The target is a GOLD domain-containing protein from Hymenobacter.

Target sequence: MKAIFTSSSRLFAAVFLGLSITSCLSDADDSSCSQEVVGSVAVVGGAKTGKVGTPVAVTYTVSIINGCGQFKELREQREANKVYLAPTVRYEGCTCPQVAADYQGTYQFVATQPGQYILNFPNVTKTITDTITIQ

Starting nanobody, numbered sequentially along the chain: QGQLVESGGGLVQPGGSLRLSCADAGSSFSANSMGWYRQAPGKERELVARIFVNGATNYADFVKGRFTISRDNAKSTLYLQMNSLKPEDTAMYYCAKWVVVGGGISKPYWGQGTRVTVSA

Folding the sequences together gives this model.
Amino acid sequence: MKAIFTSSSRLFAAVFLGLSITSCLSDADDSSCSQEVVGSVAVVGGAKTGKVGTPVAVTYTVSIINGCGQFKELREQREANKVYLAPTVRYEGCTCPQVAADYQGTYQFVATQPGQYILNFPNVTKTITDTITIQ
Amino acid sequence: QGQLVESGGGLVQPGGSLRLSCADAGSSFSANSMGWYRQAPGKERELVARIFVNGATNYADFVKGRFTISRDNAKSTLYLQMNSLKPEDTAMYYCAKWVVVGGGISKPYWGQGTRVTVSA
Repeated sequence: MKAIFTSSSRLFAAVFLGLSITSCLSDADDSSCSQEVVGSVAVVGGAKTGKVGTPVAVTYTVSIINGCGQFKELREQREANKVYLAPTVRYEGCTCPQVAADYQGTYQFVATQPGQYILNFPNVTKTITDTITIQ
Repeated sequence: QGQLVESGGGLVQPGGSLRLSCADAGSSFSANSMGWYRQAPGKERELVARIFVNGATNYADFVKGRFTISRDNAKSTLYLQMNSLKPEDTAMYYCAKWVVVGGGISKPYWGQGTRVTVSA
């Protein structure tokens, strides 16, 4: 939004030309500029071993691509020894500062059975995996 | 404190090399992710490369193996080795340090930049 407050020349041209000024001045409708997406995980860290019933702290870094983004939650789904972890990011606003940010979160992984678990995090073109051995 | 000073820019011919440096006069250098952004005249600032606290790196697609980001925690210095430079690499290059601002969020703090010009 910073550029729009200071870049009135473009809005000024649209406002005073009488063309699509009303569409450029639709200032009350933010619903079309709101979306929730699965965030990309850049880094995964933390311990690689643990014990049954004891939490293993797994750190993850989520990329937030502009100033309108806010980390929402980490969604978890388990299938046997595979754990699928999807962070969600909500973007709100039609004009966003073009400044990337990171969210660093911690997932507390708990297993009820010994074994090797594969944690899957999304990345832009692939999945980042983290393998944890529980004894 | 978190002052970033870039150096190593200059004029170079296509195909040449430059090594950019970024000295961080602040404390706790090793605790922060670092990176390089660039901005050509009339264009938006864009990410070139990042290095995370655990040593992992990330590069923009246009780098295509030509640049290497590295850091020396003992000297509190970030580097960008730039090889096979092209005219489209002409830009102001900025060192960035991701600093925690609360709530698990880190945002980049910028240096003053160093100019790279690639022309025949």

The structures and effects on binding described here are a prediction model's presumably reasonable guesses, and none has been measured.

## Leucine at 50

Arg50, in the binder's CDR2, forms a salt bridge with the target's Asp102. What does R50L do?

The variant ranks worse than the starting design, which remains the incumbent, the best so far. No reliable pose emerges, plausibly because leucine has no charge to pair with aspartate.

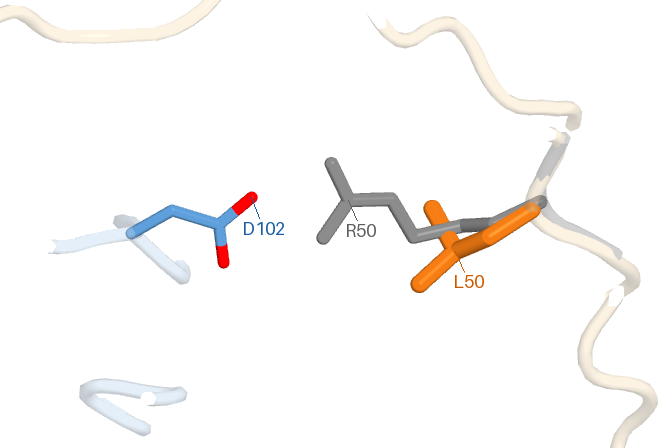
R50L overlaid on the incumbent's pose near target Asp102, with the old side chain gray, the new one orange and target residues blue. Here and below, any dashes link polar atoms that lie close in one sampled model; the discussion ignores those that don't recur across predictions.

## Leucine at 108

In CDR3, Pro108 rests against target Val99. How does P108L fare?

This replacement is predicted to be damaging, and the binder's placement becomes uncertain. Leucine is also hydrophobic, so what goes missing may be proline's compact shape or its restraint on the backbone.

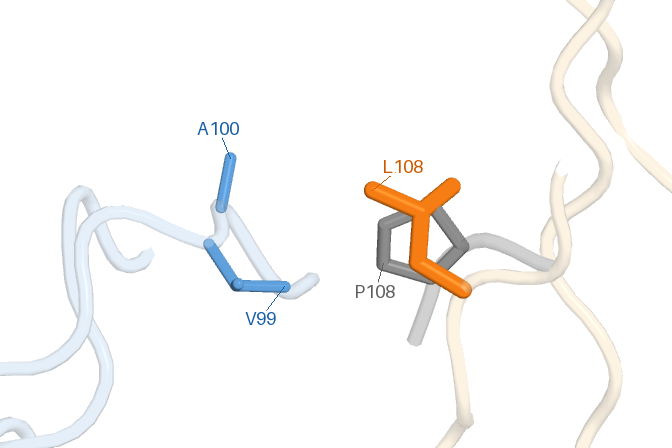
P108L on the incumbent's pose, beside target Val99 and Ala100.

## Positions 52 and 106

The binder's Phe52 lies against target Ala42 and Val43, while its Ser106 pairs backbone to backbone with target Asp102. What follows from F52W with S106R?

The result is a poorer predicted binder with no dependable pose. Either larger side chain could crowd the interface.

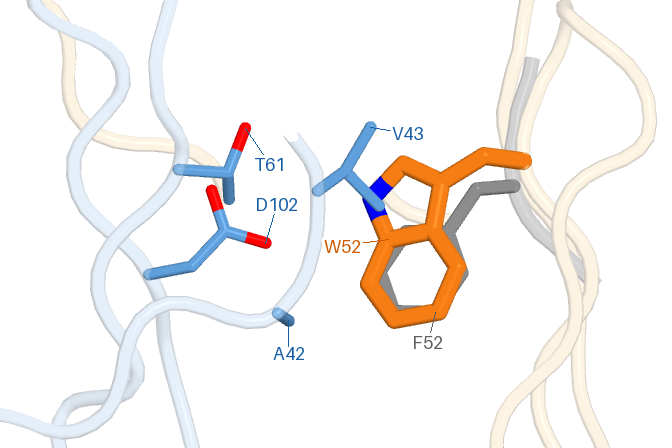
F52W with target Ala42, Val43, Thr61 and Asp102.

## Glycine at 50

What if R50G removes the side chain that reaches target Asp102?

It is predicted to destabilize the complex, and no clear arrangement is found. Losing the salt bridge is the simplest explanation, though glycine may also loosen the backbone.

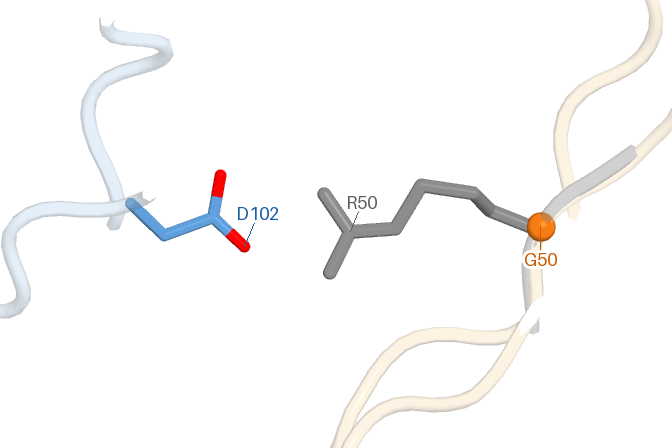
R50G on the incumbent's pose, near target Asp102.

## Histidine at 50

R50H offers target Asp102 a polar ring in place of its arginine partner. How does that compare?

It ranks worse, without a trustworthy pose. Histidine is shorter and mostly uncharged at neutral pH, so it probably cannot sustain the bridge.

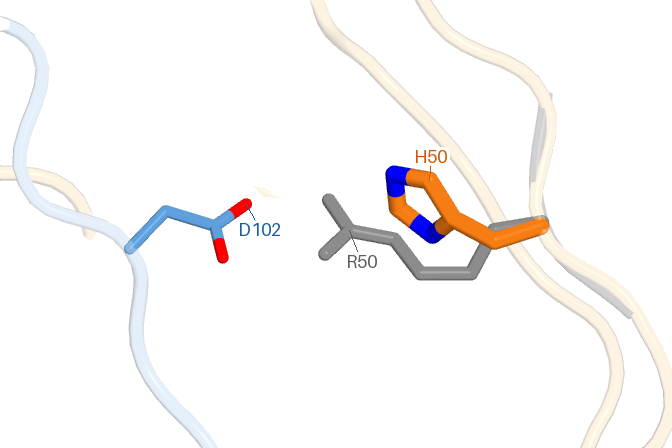
R50H on the incumbent's pose, near target Asp102.

## Positions 50 and 104

The binder's Gly104 shares a backbone hydrogen bond with target Gln104. What happens when G104W accompanies R50H at the salt bridge?

The pair is predicted to be deleterious and leaves the docking unresolved. Since R50H ranks worse alone, tryptophan's own effect is unknown.

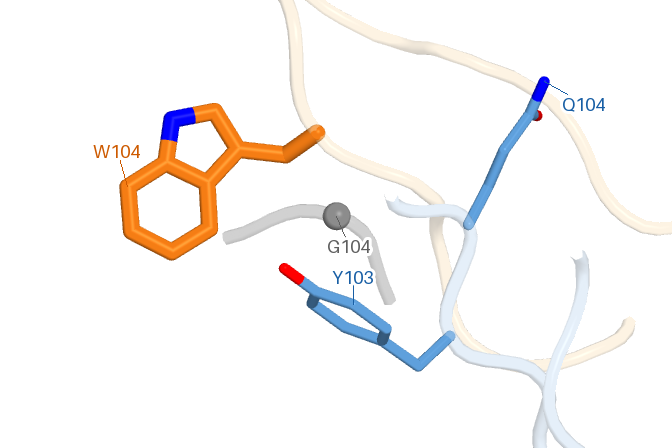
G104W on the incumbent's pose, with target Tyr103 and Gln104.

## Tyrosine at 105

Ile105 in CDR3 leans on target Tyr103. What comes of I105Y?

This variant ranks better and becomes the incumbent. Tyr105 still meets Tyr103, reaches target Ile64 and hydrogen-bonds to the backbone of target Phe71. The binder's Lys107 also settles against target Ala101. The longer, hydroxyl-tipped ring seems to engage surface beyond isoleucine's reach.

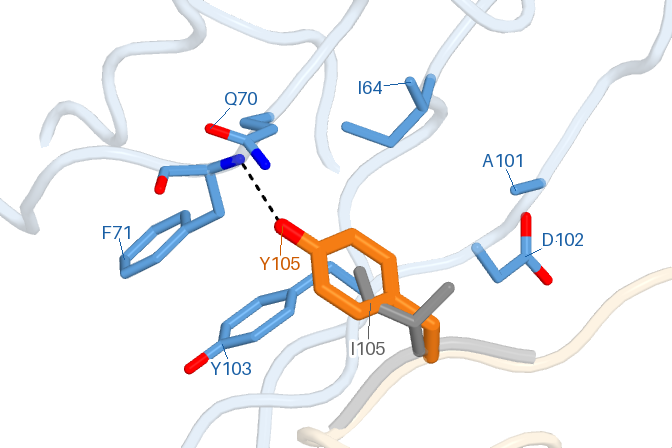
I105Y among target Ile64, Phe71, Ala101 and Tyr103.

## Positions 56 and 105

Ala56 in CDR2 grazes target Val43, and the binder's Tyr105 contacts target Ile64, Phe71 and Tyr103. Where does A56N with Y105I rank?

It is a better predicted binder, and both replacements carry forward. The pose shifts: Asn56 brushes target Ala42, Asn123 and Ile128, while Ile105 keeps only Tyr103. The binder's Tyr37 and Asn54 gain hydrogen bonds to the backbones of target Ala100 and Ala42, respectively, and its Val53 meets target Val43. Binder Trp98 and Lys107 lose their packing against target Asp102 and Ala101.

Only A56N separates this variant from the start, so asparagine accounts for the gain over that design, perhaps by favoring a pose in which other residues fit better.

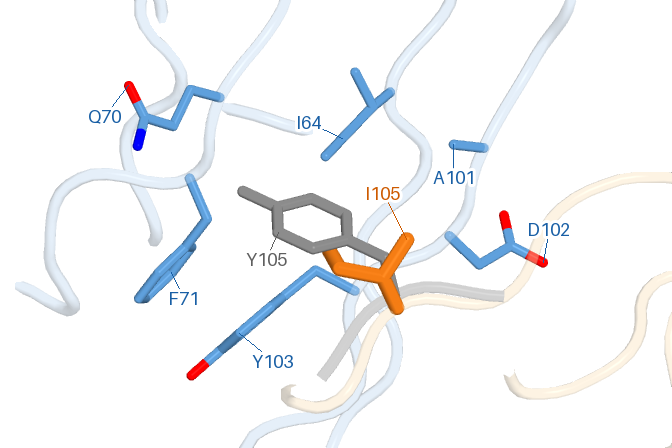
Y105I among target Ile64, Phe71 and Tyr103.

## Lysine at 50, histidine at 104

The binder's Arg50 still pairs with target Asp102, and its Gly104 with the backbone of target Gln104. What do R50K and G104H do together?

They rank far worse, and the model cannot place the binder reliably. Lysine keeps the charge but has less reach, while histidine may strain a backbone suited to glycine. Either could be responsible.

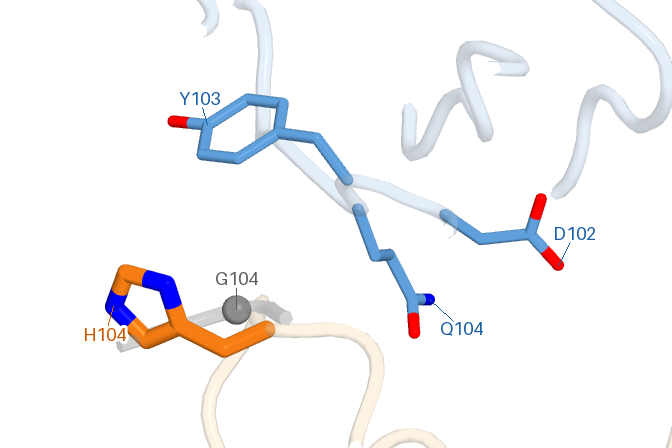
G104H on the incumbent's pose, with target Asp102, Tyr103 and Gln104.

## Positions 50 and 105

R50G and I105F alter the residues facing target Asp102 and Tyr103. How does the complex respond?

It is predicted to be strongly destabilized, with no settled pose. The missing salt bridge is a likely contributor, but phenylalanine cannot be judged separately.

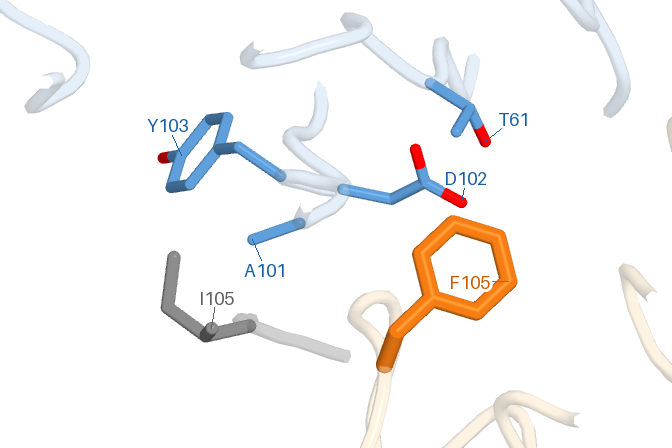
I105F on the incumbent's pose, with target Thr61, Ala101, Asp102 and Tyr103.

## Isoleucine at 56

The binder's Asn56 lightly contacts target Ala42, Asn123 and Ile128. What is the effect of N56I?

The variant ranks worse. Ile56 still skims Ala42 and Ile128 but no longer Asn123. Asparagine outranks both alanine and isoleucine here, which suggests that a polar amide suits this spot better than a hydrocarbon.

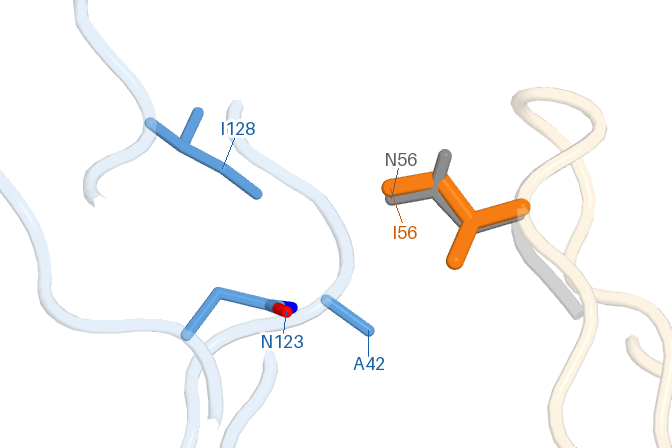
N56I with target Ala42, Asn123 and Ile128.

## Positions 50 and 52

In CDR2, Arg50 bridges to target Asp102 and Phe52 covers target Ala42. What if R50Y and F52R swap the charged and aromatic sites?

The swap gives a much poorer predicted binder whose position is unclear. The acidic residue and the hydrophobic patch probably each need their matching partner where it was.

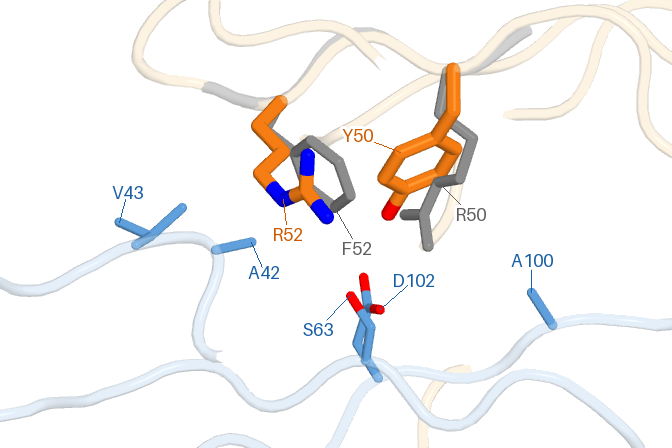
R50Y and F52R on the incumbent's pose, with target Ala42, Val43 and Asp102.

## Positions 50 and 98

Trp98 in CDR3 presses on target Ala100 and hydrogen-bonds to its backbone. How does W98G fare alongside R50H, which replaces the partner of target Asp102?

The combination is predicted to be highly damaging and yields no credible pose. Removing the indole may compound the loss of the bridge, though W98G is not tested alone.

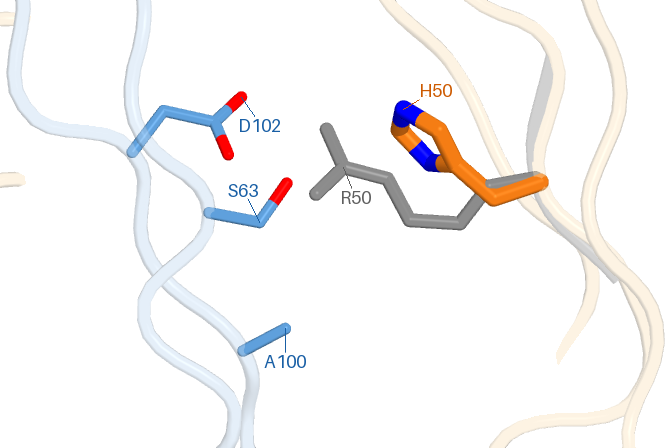
R50H on the incumbent's pose, with target Ser63, Ala100 and Asp102.

## Positions 53 and 100

The binder's Val53 sits against target Val43, whereas its Val100 has no lasting target contact. What do V53T and V100S bring?

Together they are predicted to be beneficial, giving a new incumbent. Thr53 only grazes Val43, Ser100 finds no steady partner, and binder Trp98 gains packing against target Ala101. These contacts do not clearly explain the gain. Either polar replacement might act indirectly through loop shape.

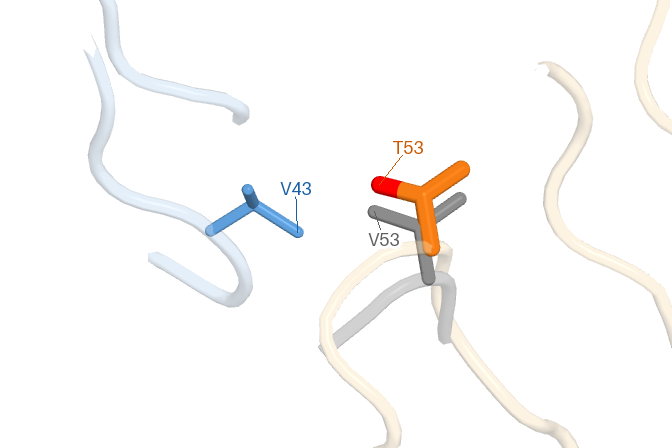
V53T beside target Val43.

## Position 105 in another background

The binder's Ile105 lies against target Tyr103 in an incumbent now carrying Thr53, Asn56 and Ser100. What does I105Y do here?

This time it ranks worse. Tyr105 again contacts target Ile64, Tyr103 and the Phe71 backbone, and the backbone of binder Gly102 gains a hydrogen bond to target Gln104. However, binder Asn54 loses its packing against target Val43, binder Asn56 loses a hydrogen bond to target Ala42, and binder Trp98 trades target Ala101 for Asp102. Accommodating tyrosine apparently costs CDR2 part of its fit.

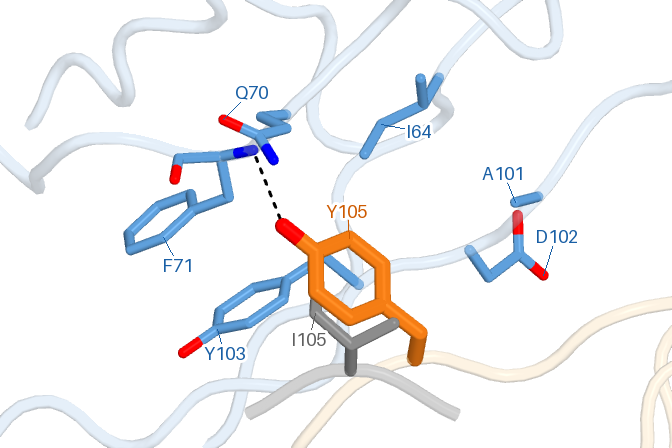
I105Y among target Ile64, Phe71, Asp102 and Tyr103.

## Positions 56 and 103

The incumbent's Asn56 hydrogen-bonds to the backbone of target Ala42, and its Gly103 just reaches target Tyr103. What about N56R with G103F?

The variant ranks far worse and has no well-defined pose. Arginine may be too long for that bond, or phenylalanine may distort the glycine-rich CDR3 loop.

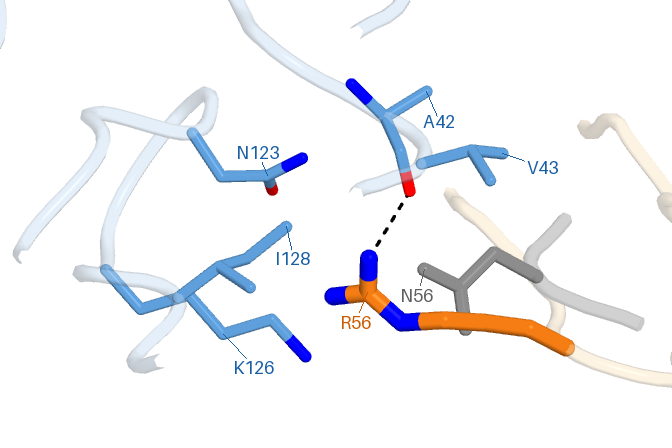
N56R with target Ala42, Val43, Asn123, Lys126 and Ile128.

## Positions 98 and 106

The binder's Trp98 bonds to the backbone of target Ala100 and rests on Ala101, while its Ser106 pairs with the backbone of target Asp102. How do W98V and S106I compare?

They are predicted to be severely deleterious, leaving the binding geometry in doubt. Valine lacks the indole's surface and hydrogen-bond donor, and isoleucine could crowd the backbone pairing, but their effects cannot be separated.

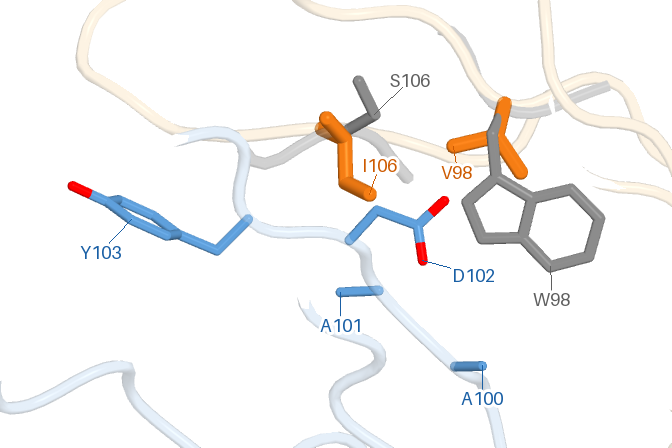
W98V and S106I on the incumbent's pose, with target Ala100, Ala101, Asp102 and Tyr103.

## What the predictions favor

The best design carries V53T, A56N and V100S and ranks far better than the start, with a confidently predicted interface.

Its sequence: QGQLVESGGGLVQPGGSLRLSCADAGSSFSANSMGWYRQAPGKERELVARIFTNGNTNYADFVKGRFTISRDNAKSTLYLQMNSLKPEDTAMYYCAKWVSVGGGISKPYWGQGTRVTVSA

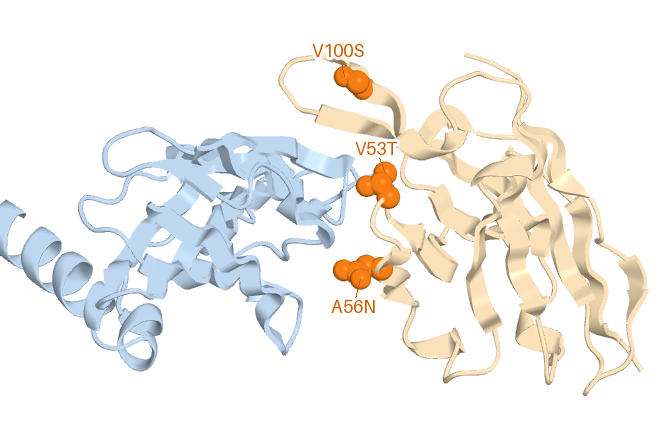
The final complex, with the target pale blue, the binder pale orange and side chains that differ from the start as orange spheres.

The predictions favor a binder that lies along the target from Val99 to Gln104. The binder's Gly104 and Ser106 pair with the backbones of target Gln104 and Asp102, and its Tyr37 and Trp98 hydrogen-bond to the backbone of target Ala100. Hydrophobic packing completes this stretch, with binder Trp98 on target Ala101, Ile105 on Tyr103, and Pro108 and Trp110 on Val99.

In CDR2, they favor arginine at 50 opposite target Asp102, the aromatic Phe52 over target Ala42 and Val43, and asparagines at 54 and 56 to bond with the Ala42 backbone. Small polar residues at binder positions 53 and 100 are favored as a pair.

They disfavor every tested replacement of Arg50, as well as leucine at 108 and isoleucine at 56. Added bulk at 52, 103, 104 or 106 and a smaller residue at 98 also look risky, although that evidence comes only from paired replacements. Position 105 depends on its surroundings: tyrosine is preferred in the starting design, but isoleucine once CDR2 has its added contacts.